# Fitting a minibinder to a loop-rich site on an RNA ligase family protein

How can a small helical protein hold on to a surface made largely of loops? The target, a 2'-5' RNA ligase family protein from Streptomyces, presented aromatic rings mixed with glycines, prolines and a few charges. A partner for such a site has to cover nonpolar surface without leaving polar groups unsatisfied. All structures and binding effects described here were computed from modelled interfaces, and none was measured.

Target sequence: MRGRTVGSGWAHALGETALTILLPDADPLIREDFPAHVSVLFPFLHRDRIDPSVRRRLGELMRTHEPFGLTFSEFGRYPGVLYLDPWPADPVRALTKSVVEAWPECAPYRGIFGEDGLQPHLTLANSLGPEAAPAVYDALEAALAPLLPLTVTVRHVTLVTWDGTAWRDTERFALGTGSPVQGP

Starting binder, 65 residues in three helices: LSPIQQFIAEERAEIELLSPEEMADIVDFLRGELKNNPGNYSEKEQAEMRAFKKELQQYLIAYQL

Computed backbone of the complex, before any changes:
């Protein structure tokens, strides 16, 4: 009885946002239109809820996290997806935890994967099709393996907004040493 | 097959035809039943429900930012 279409893309709502780590040094590995990234929190607040006080709070929050390194060396697979695991993952999980604690209404991935969401990952391809044969993944891994390992330094988190047709960079929030001012 | 087992078998057979919205609806249904009505299902049925939920969750990863 159900009429369905094969594997079409997810419809995003206008003004939906995400917090992500953009990794331009990894862009040569990417087989999709959206650049290399590791998600921190998707979805975040709708853009109409992101006023100067929210932006100030994000800035303050991100500055409590120090910059960190990530190394990518190991492939992983989900149906239709090839990805890389970041090492270490815990600094990324710490960013997500801080944001979710500040905005508990923003469940990672709308709660689809439970409260903890997904482990941090760098998607290389996500349009392979849910029934892609192992040889498809093997070929991509073989082509990309010579470019690994890749090490990057994470220095900011980027807010991206869905404008109705594409994700747009709207603001960056720098990480920092977070040294508190000594009180009187 | 029980009604829930037949439902799972039919949806799994057409899994590549499910939209991401349909997959998410099924995940939410299975989560809700396992949380609120576990006594409606045998241990075997509950295990099959958790396994199918996890399988759909894997497919949904392709659609996430």
């Amino acid at each position: 009885m159900r009429g369905r279409t094969v594997g079409s893309g997810w419809a995003h709502a206008l003004g939906e946002t995400a917090l992500t780590i953009l990794l331009p040094d990894a862009d040569p590995l990417i087989r999709e239109d959206f650049p290399a990234h590791v998600s921190v929190l998707f979805p975040f607040l709708h853009r109409d809820r992101i006023d100067p006080s929210v932006r100030r709070r994000l800035g303050e929050l991100m500055r409590t996290h120090e910059p960190f390194g990530l190394t990518f060396s190991e492939f992983g697979r989900y149906p239709g997806v090839l990805y890389l695991d970041p090492w270490p993952a815990d600094p990324v999980r710490a960013l997500t935890k801080s944001v979710v604690e500040a905005w508990p209404e923003c469940a990672p991935y709308r709660g689809i994967f439970g409260e903890d969401g997904l482990q941090p990952h760098l998607t290389l391809a996500n349009s392979l099709g849910p029934e892609a044969a192992p040889a498809v993944y093997d070929a991509l891994e073989a082509a990309l393996a010579p470019l690994l390992p890749l090490t990057v330094t994470v220095r900011h988190v980027t807010l991206v907004t869905w404008d109705g047709t594409a994700w747009r960079d709207t603001e960056r929030f720098a990480l920092g040493t977070g040294s508190p001012v000594q009180g009187p | 097959l029980s009604p829930i087992q037949q439902f799972i078998a039919e949806e799994r057979a057409e899994i590549e035809l499910l939209s991401p919205e349909e997959m998410a609806d099924i995940v939410d249904f299975l989560r809700g039943e396992l949380k609120n009505n576990p006594g409606n299902y045998s241990e075997k049925e509950q295990a099959e429900m958790r396994a199918f939920k996890k399988e759909l969750q894997q497919y949904l990863i392709a659609y996430q930012l």

Each mutant was made from the running best and compared with it.

## Helix 3 and its neighbours

The first change was Y59R. Tyr59, in the binder's helix 3, lay against the target's Pro79 and Pro130 and hydrogen-bonded to Glu131. The mutant came out ahead in the prediction and became the running best. Arg59 stayed against Pro130 and formed a salt bridge with Glu131, a charge pairing that plausibly helped. Helix 2 also gained contacts with the target's Trp10 and Ile112, while Leu60 and Tyr63 of the binder lost some of theirs.

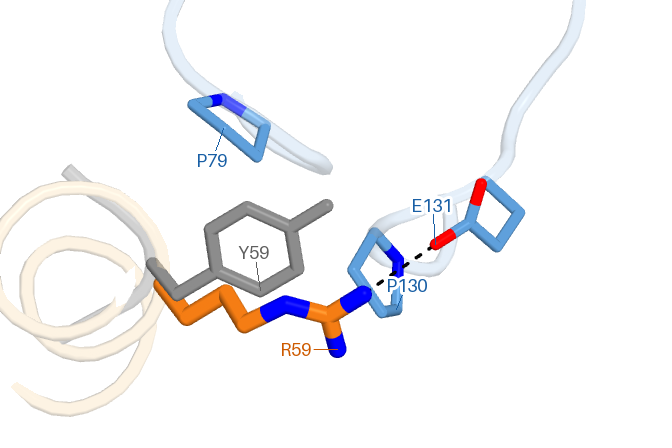
Y59R beside the target's Pro79, Pro130 and Glu131, with the old side chain gray, the new one orange and target residues blue. Throughout, dashed lines are the polar contacts of just the one model drawn; the description keeps to bonds found in a majority of the models.

Q57N shortened a helix 3 residue that hydrogen-bonded to the backbone of the target's Ile112 and rested on Phe113. The prediction put this mutant behind, and Gln57 stayed. Asn57 kept both interactions, so the local contacts did not explain the loss, although the binder's Glu22 did give up its salt bridge with the target's Arg2.

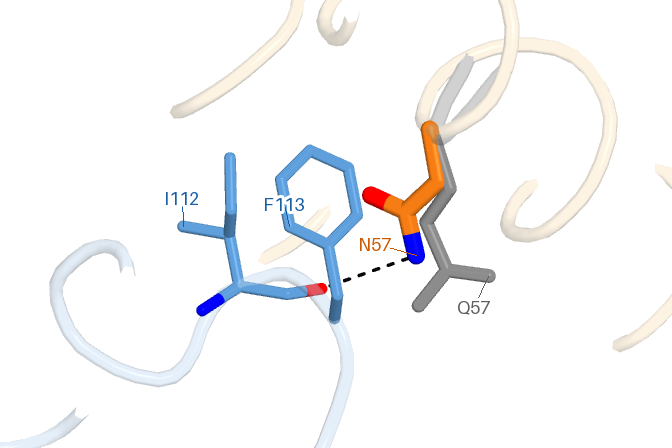
Q57N with the target's Ile112 and Phe113.

The next mutant combined E22D, D25H and I61Y. In helix 2, Glu22 paired with the target's Arg2 and Asp25 had no lasting partner; in helix 3, Ile61 sat among the target's Tyr78, Phe113 and Leu118. It came out far behind in the prediction and was dropped. Asp22 hardly reached Arg2, His25 found no partner, and the binder's Arg59 left Pro130. Tyr61 met the same hydrophobic residues as isoleucine had. Crowding by its ring or the lost salt bridge could have been responsible, but the two could not be separated.

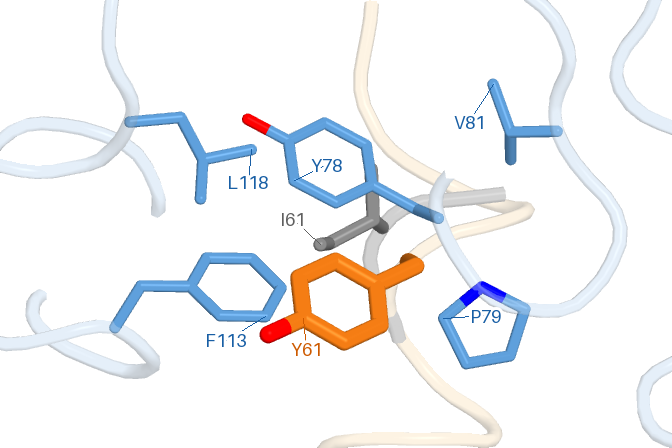
I61Y among the target's Tyr78, Pro79, Val81, Phe113 and Leu118.

R59G removed the side chain that touched the target's Pro130 and paired with Glu131. This mutant fell behind in the prediction, so arginine was retained. Gly59 only grazed Pro79. The likely costs were the lost packing and charge pair, along with glycine's tendency to loosen a helix.

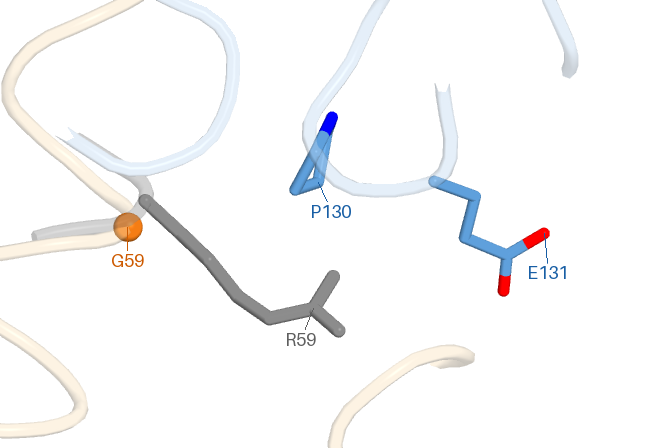
R59G near the target's Pro130 and Glu131.

One position along, L60G replaced a leucine that leaned on the target's Trp10. The result was far behind in the prediction and was discarded. The binder could no longer be placed reliably, so there were no new contacts to interpret. Leu60 may have supported both the interface and the binder's own fold, which glycine would do poorly.

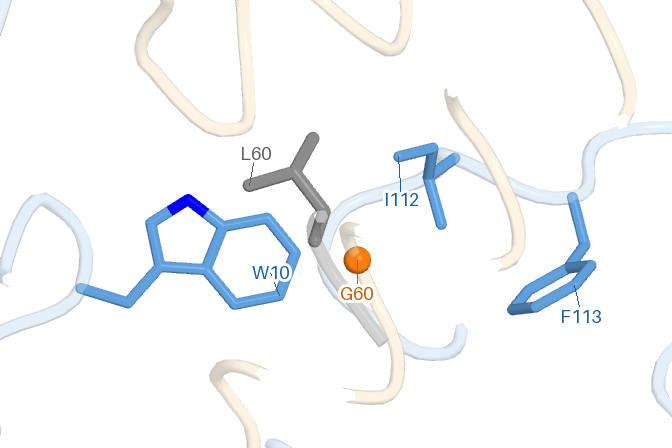
L60G with the target's Trp10, Ile112 and Phe113.

## The binder's tail and the region of helices 1 and 2

E16Y, L18E and L65Q were made together. Glu16, in helix 1, lay near the like charge of the target's Glu131, and Leu18, in the following loop, brushed Arg2. The terminal Leu65 nestled against the target's Phe34, Phe42 and Trp167, with its backbone hydrogen-bonded to Ser39. In the prediction the mutant came out far behind, and all three changes were set aside. Its position on the target was uncertain. Putting a polar amide into an aromatic pocket was a reasonable suspect, though no mutant tested that alone.

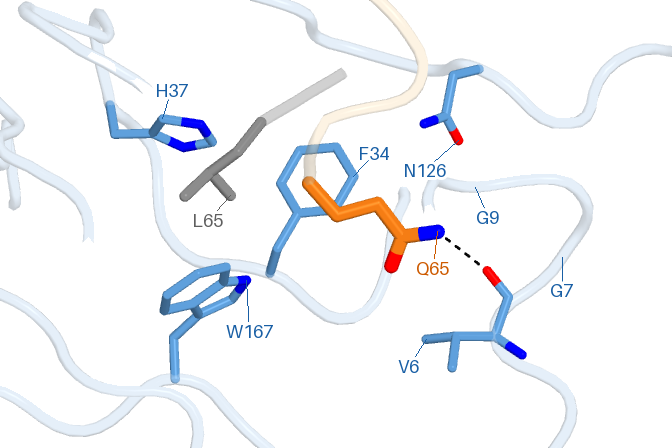
L65Q near the target's Phe34, His37, Asn126 and Trp167.

E11R reversed the charge of a helix 1 residue that formed a salt bridge with the target's Arg2. The mutant came out level in the prediction, leaving the running best as it was. Arg11 had no persistent partner, the binder's Glu22 also lost its bridge to Arg2, and helix 2 shed some packing. These charge pairs therefore seemed to contribute little, perhaps because Arg2 lay at the start of the target chain, where mobility is common.

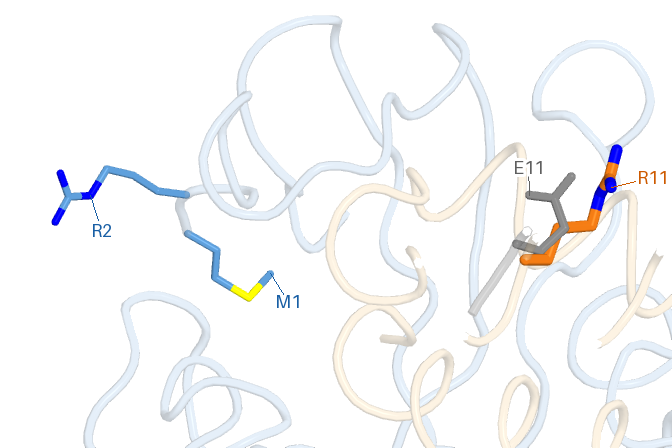
E11R beside the target's Met1 and Arg2.

P20A altered a proline early in helix 2 that rested on the target's Trp10. The prediction was about even, and the change was not kept. Ala20 touched Gly9 and Trp10 and made a backbone-to-backbone hydrogen bond with the target's Ser8. Gains here may have been offset by the binder's Val27 leaving Ile112 and Leu60 leaving Trp10.

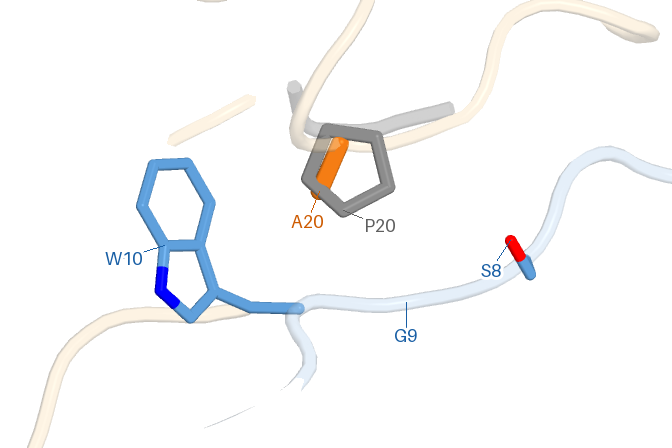
P20A with the target's Ser8, Gly9 and Trp10.

L18M replaced the loop leucine that just reached the target's Arg2. It came out neither ahead nor behind in the prediction, so Leu18 remained. Met18 and the binder's Glu14 both settled against Arg2, while Ala24 and Val27 lost contact with the target. Again, contact with Arg2 appeared to count for little.

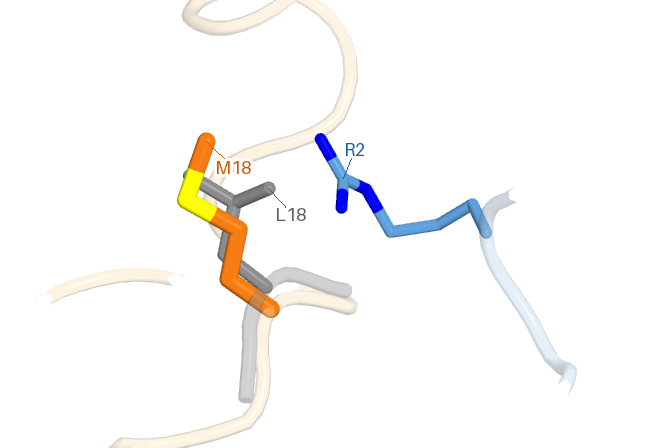
L18M next to the target's Arg2.

## Around the target's Glu131, Trp10 and Ile112

Another mutant carried E16K, R31Q and Q64M. Glu16 lay close to the target's Glu131, Arg31 in helix 2 hydrogen-bonded to the backbone of Gly111, and Gln64 in the tail touched Tyr109 and Phe113. This combination came out ahead in the prediction, and all three changes entered the running best.

Lys16 lay against Glu131 without the former repulsion, Gln31 bonded to the backbones of both Gly111 and Gly114, and Met64 added Trp10 to its aromatic neighbours. The binder's Ala62 and Tyr63 also reached the target's Gly129 and Pro130, respectively. Each change made chemical sense, methionine being a flexible, nonpolar partner for rings, but none could be credited individually.

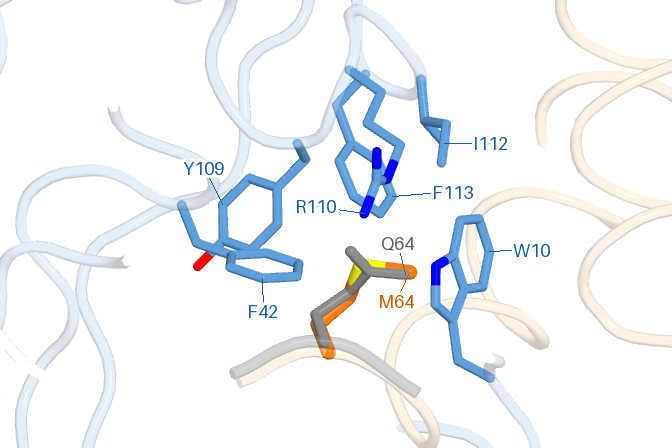
Q64M among the target's Trp10, Phe42, Tyr109, Ile112 and Phe113.

R59L then replaced the arginine that touched the target's Pro130 and paired with Glu131. The prediction showed a near tie, and Arg59 stayed. Leu59 only skimmed Pro79 and Pro130, and the new contacts of Ala62 and Tyr63 disappeared, but the binder's Lys16 now formed a salt bridge with Glu131. Lysine may have taken over the pairing, an option absent when glycine was tried here. Leucine also suits a helix better than glycine does.

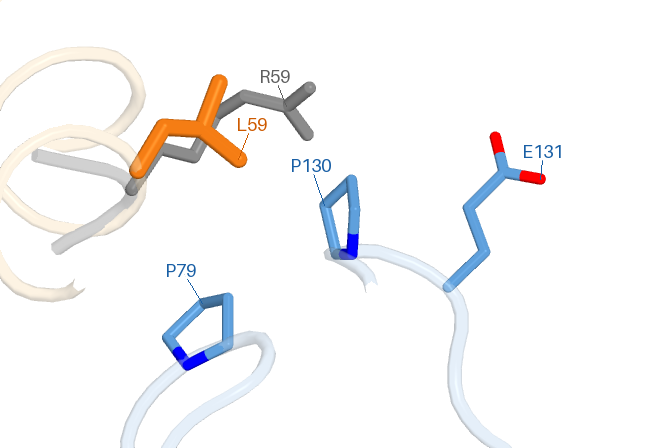
R59L beside the target's Pro79, Pro130 and Glu131.

K16H changed the other residue lying against the target's Glu131. This mutant finished level in the prediction and was not adopted. His16 made the same contact as lysine. With Arg59 present, position 16 apparently did not need a full positive charge.

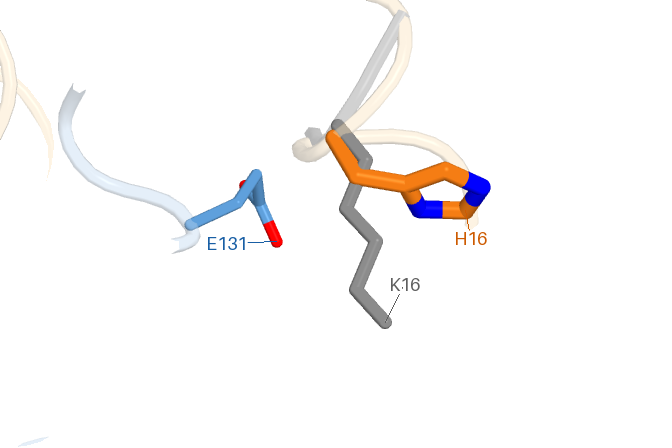
K16H with the target's Glu131.

P20Y put a large ring in place of the proline touching the target's Gly9 and Trp10. It made little difference to the prediction, and proline was retained. Tyr20 kept those contacts and reached Ile112, but the binder's Glu21, Ala24 and Val27 lost interactions with the target. As with alanine, the position seemed to trade one set of contacts for another.

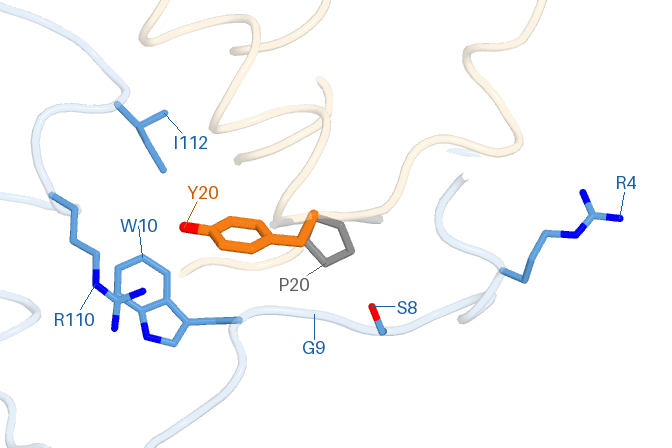
P20Y near the target's Ser8, Gly9, Trp10 and Ile112.

## Helix 3 against Tyr78 and Asn126

I61V trimmed one carbon from the binder residue lodged among the target's Tyr78, Phe113 and Leu118. The prediction placed it ahead, and it became the running best. Val61 kept the same neighbours, so no new contact accounted for the gain. A snug pocket that preferred less bulk would fit both this result and the earlier mutant containing Tyr61.

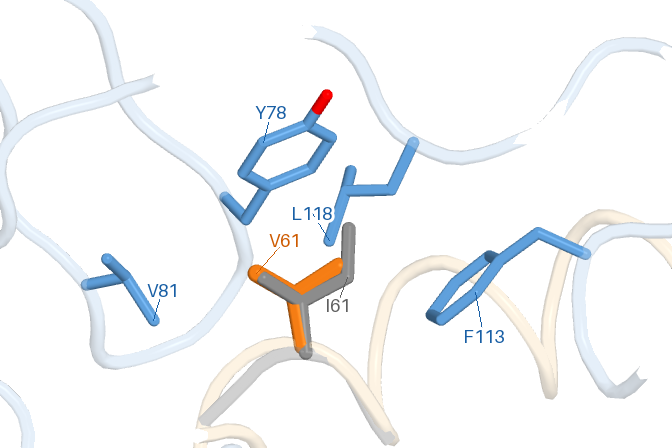
I61V among the target's Tyr78, Val81, Phe113 and Leu118.

Q58N shortened the helix 3 residue lying against the target's Tyr78 and Pro79. This mutant came out ahead in the prediction and was carried forward. Asn58 touched the same residues, leaving the reason unclear; the shorter amide may simply have fitted more easily.

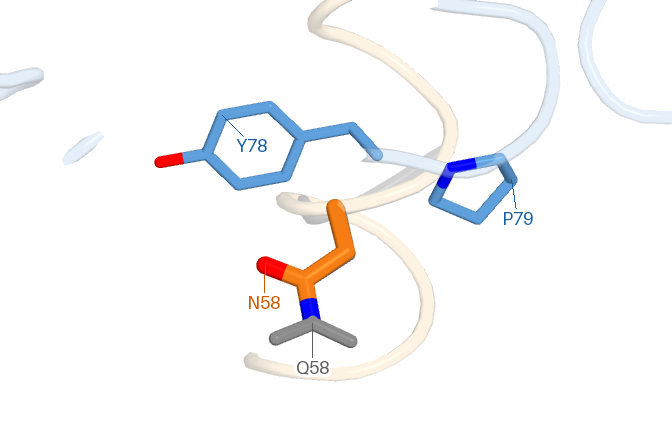
Q58N with the target's Tyr78 and Pro79.

A62F enlarged an alanine that touched the target's Gly129 and hydrogen-bonded through its backbone to Asn126. It came out far behind in the prediction, and Ala62 was kept. Phe62 preserved the hydrogen bond and spread over the target's Gly80, Val81, Asn126, Ser127, Gly129 and Pro130. The ring probably crowded these residues or covered polar groups it could not satisfy. A wider contact area did not mean a better fit.

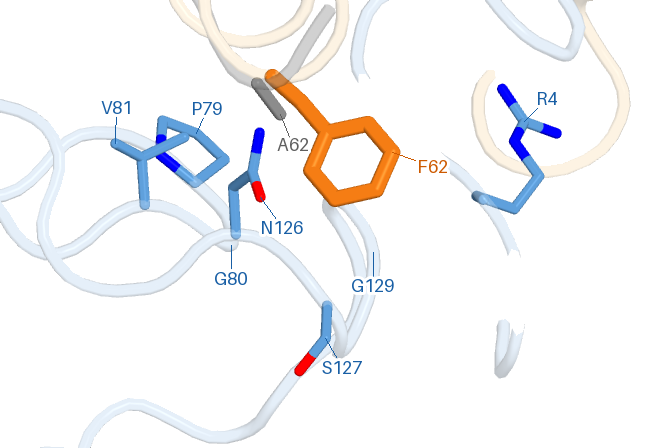
A62F near the target's Gly80, Val81, Asn126, Ser127 and Gly129.

## What this target wants from a binder

The best design overall carried E16K, R31Q, Q58N, Y59R, I61V and Q64M. It came out far ahead of the start in the prediction, with a confidently modelled interface.

Final binder: LSPIQQFIAEERAEIKLLSPEEMADIVDFLQGELKNNPGNYSEKEQAEMRAFKKELQNRLVAYML

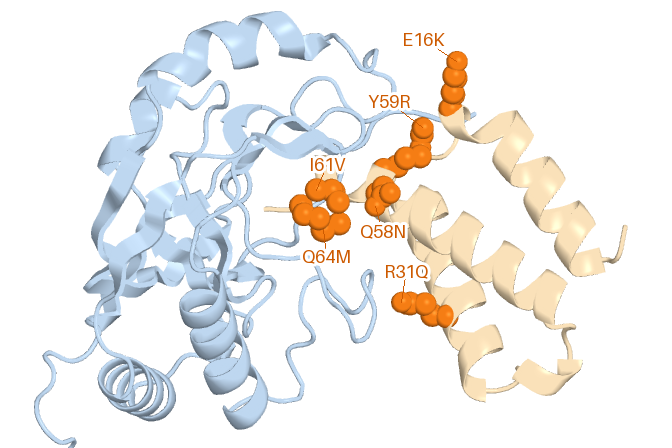
The whole final complex, with the target pale blue, the binder pale orange and side chains that differ from the start as orange spheres.

The predictions favored an interface carried by the binder's helix 3 and tail. They preferred Gln57 by the target's Ile112 backbone, the shorter Asn58 by Tyr78, Leu60 on Trp10, a compact Val61 by Phe113 and Leu118, and a small Ala62 by Asn126. Nonpolar Met64 and Leu65 suited their aromatic surroundings, and Gln31 offered hydrogen bonds to the target's backbone, although these three were never tested singly.

The predictions also favored a positive partner for the target's Glu131, supplied by Arg59 or possibly Lys16. Binder positions 11, 18 and 20 tolerated the single changes tried without gaining from them. The choices to avoid, on the computed evidence, were glycine at 59 or 60, asparagine at 57 and a bulky ring at 62. A ring at 61 and a polar residue at 65 were also suspect, though each was seen only alongside other changes.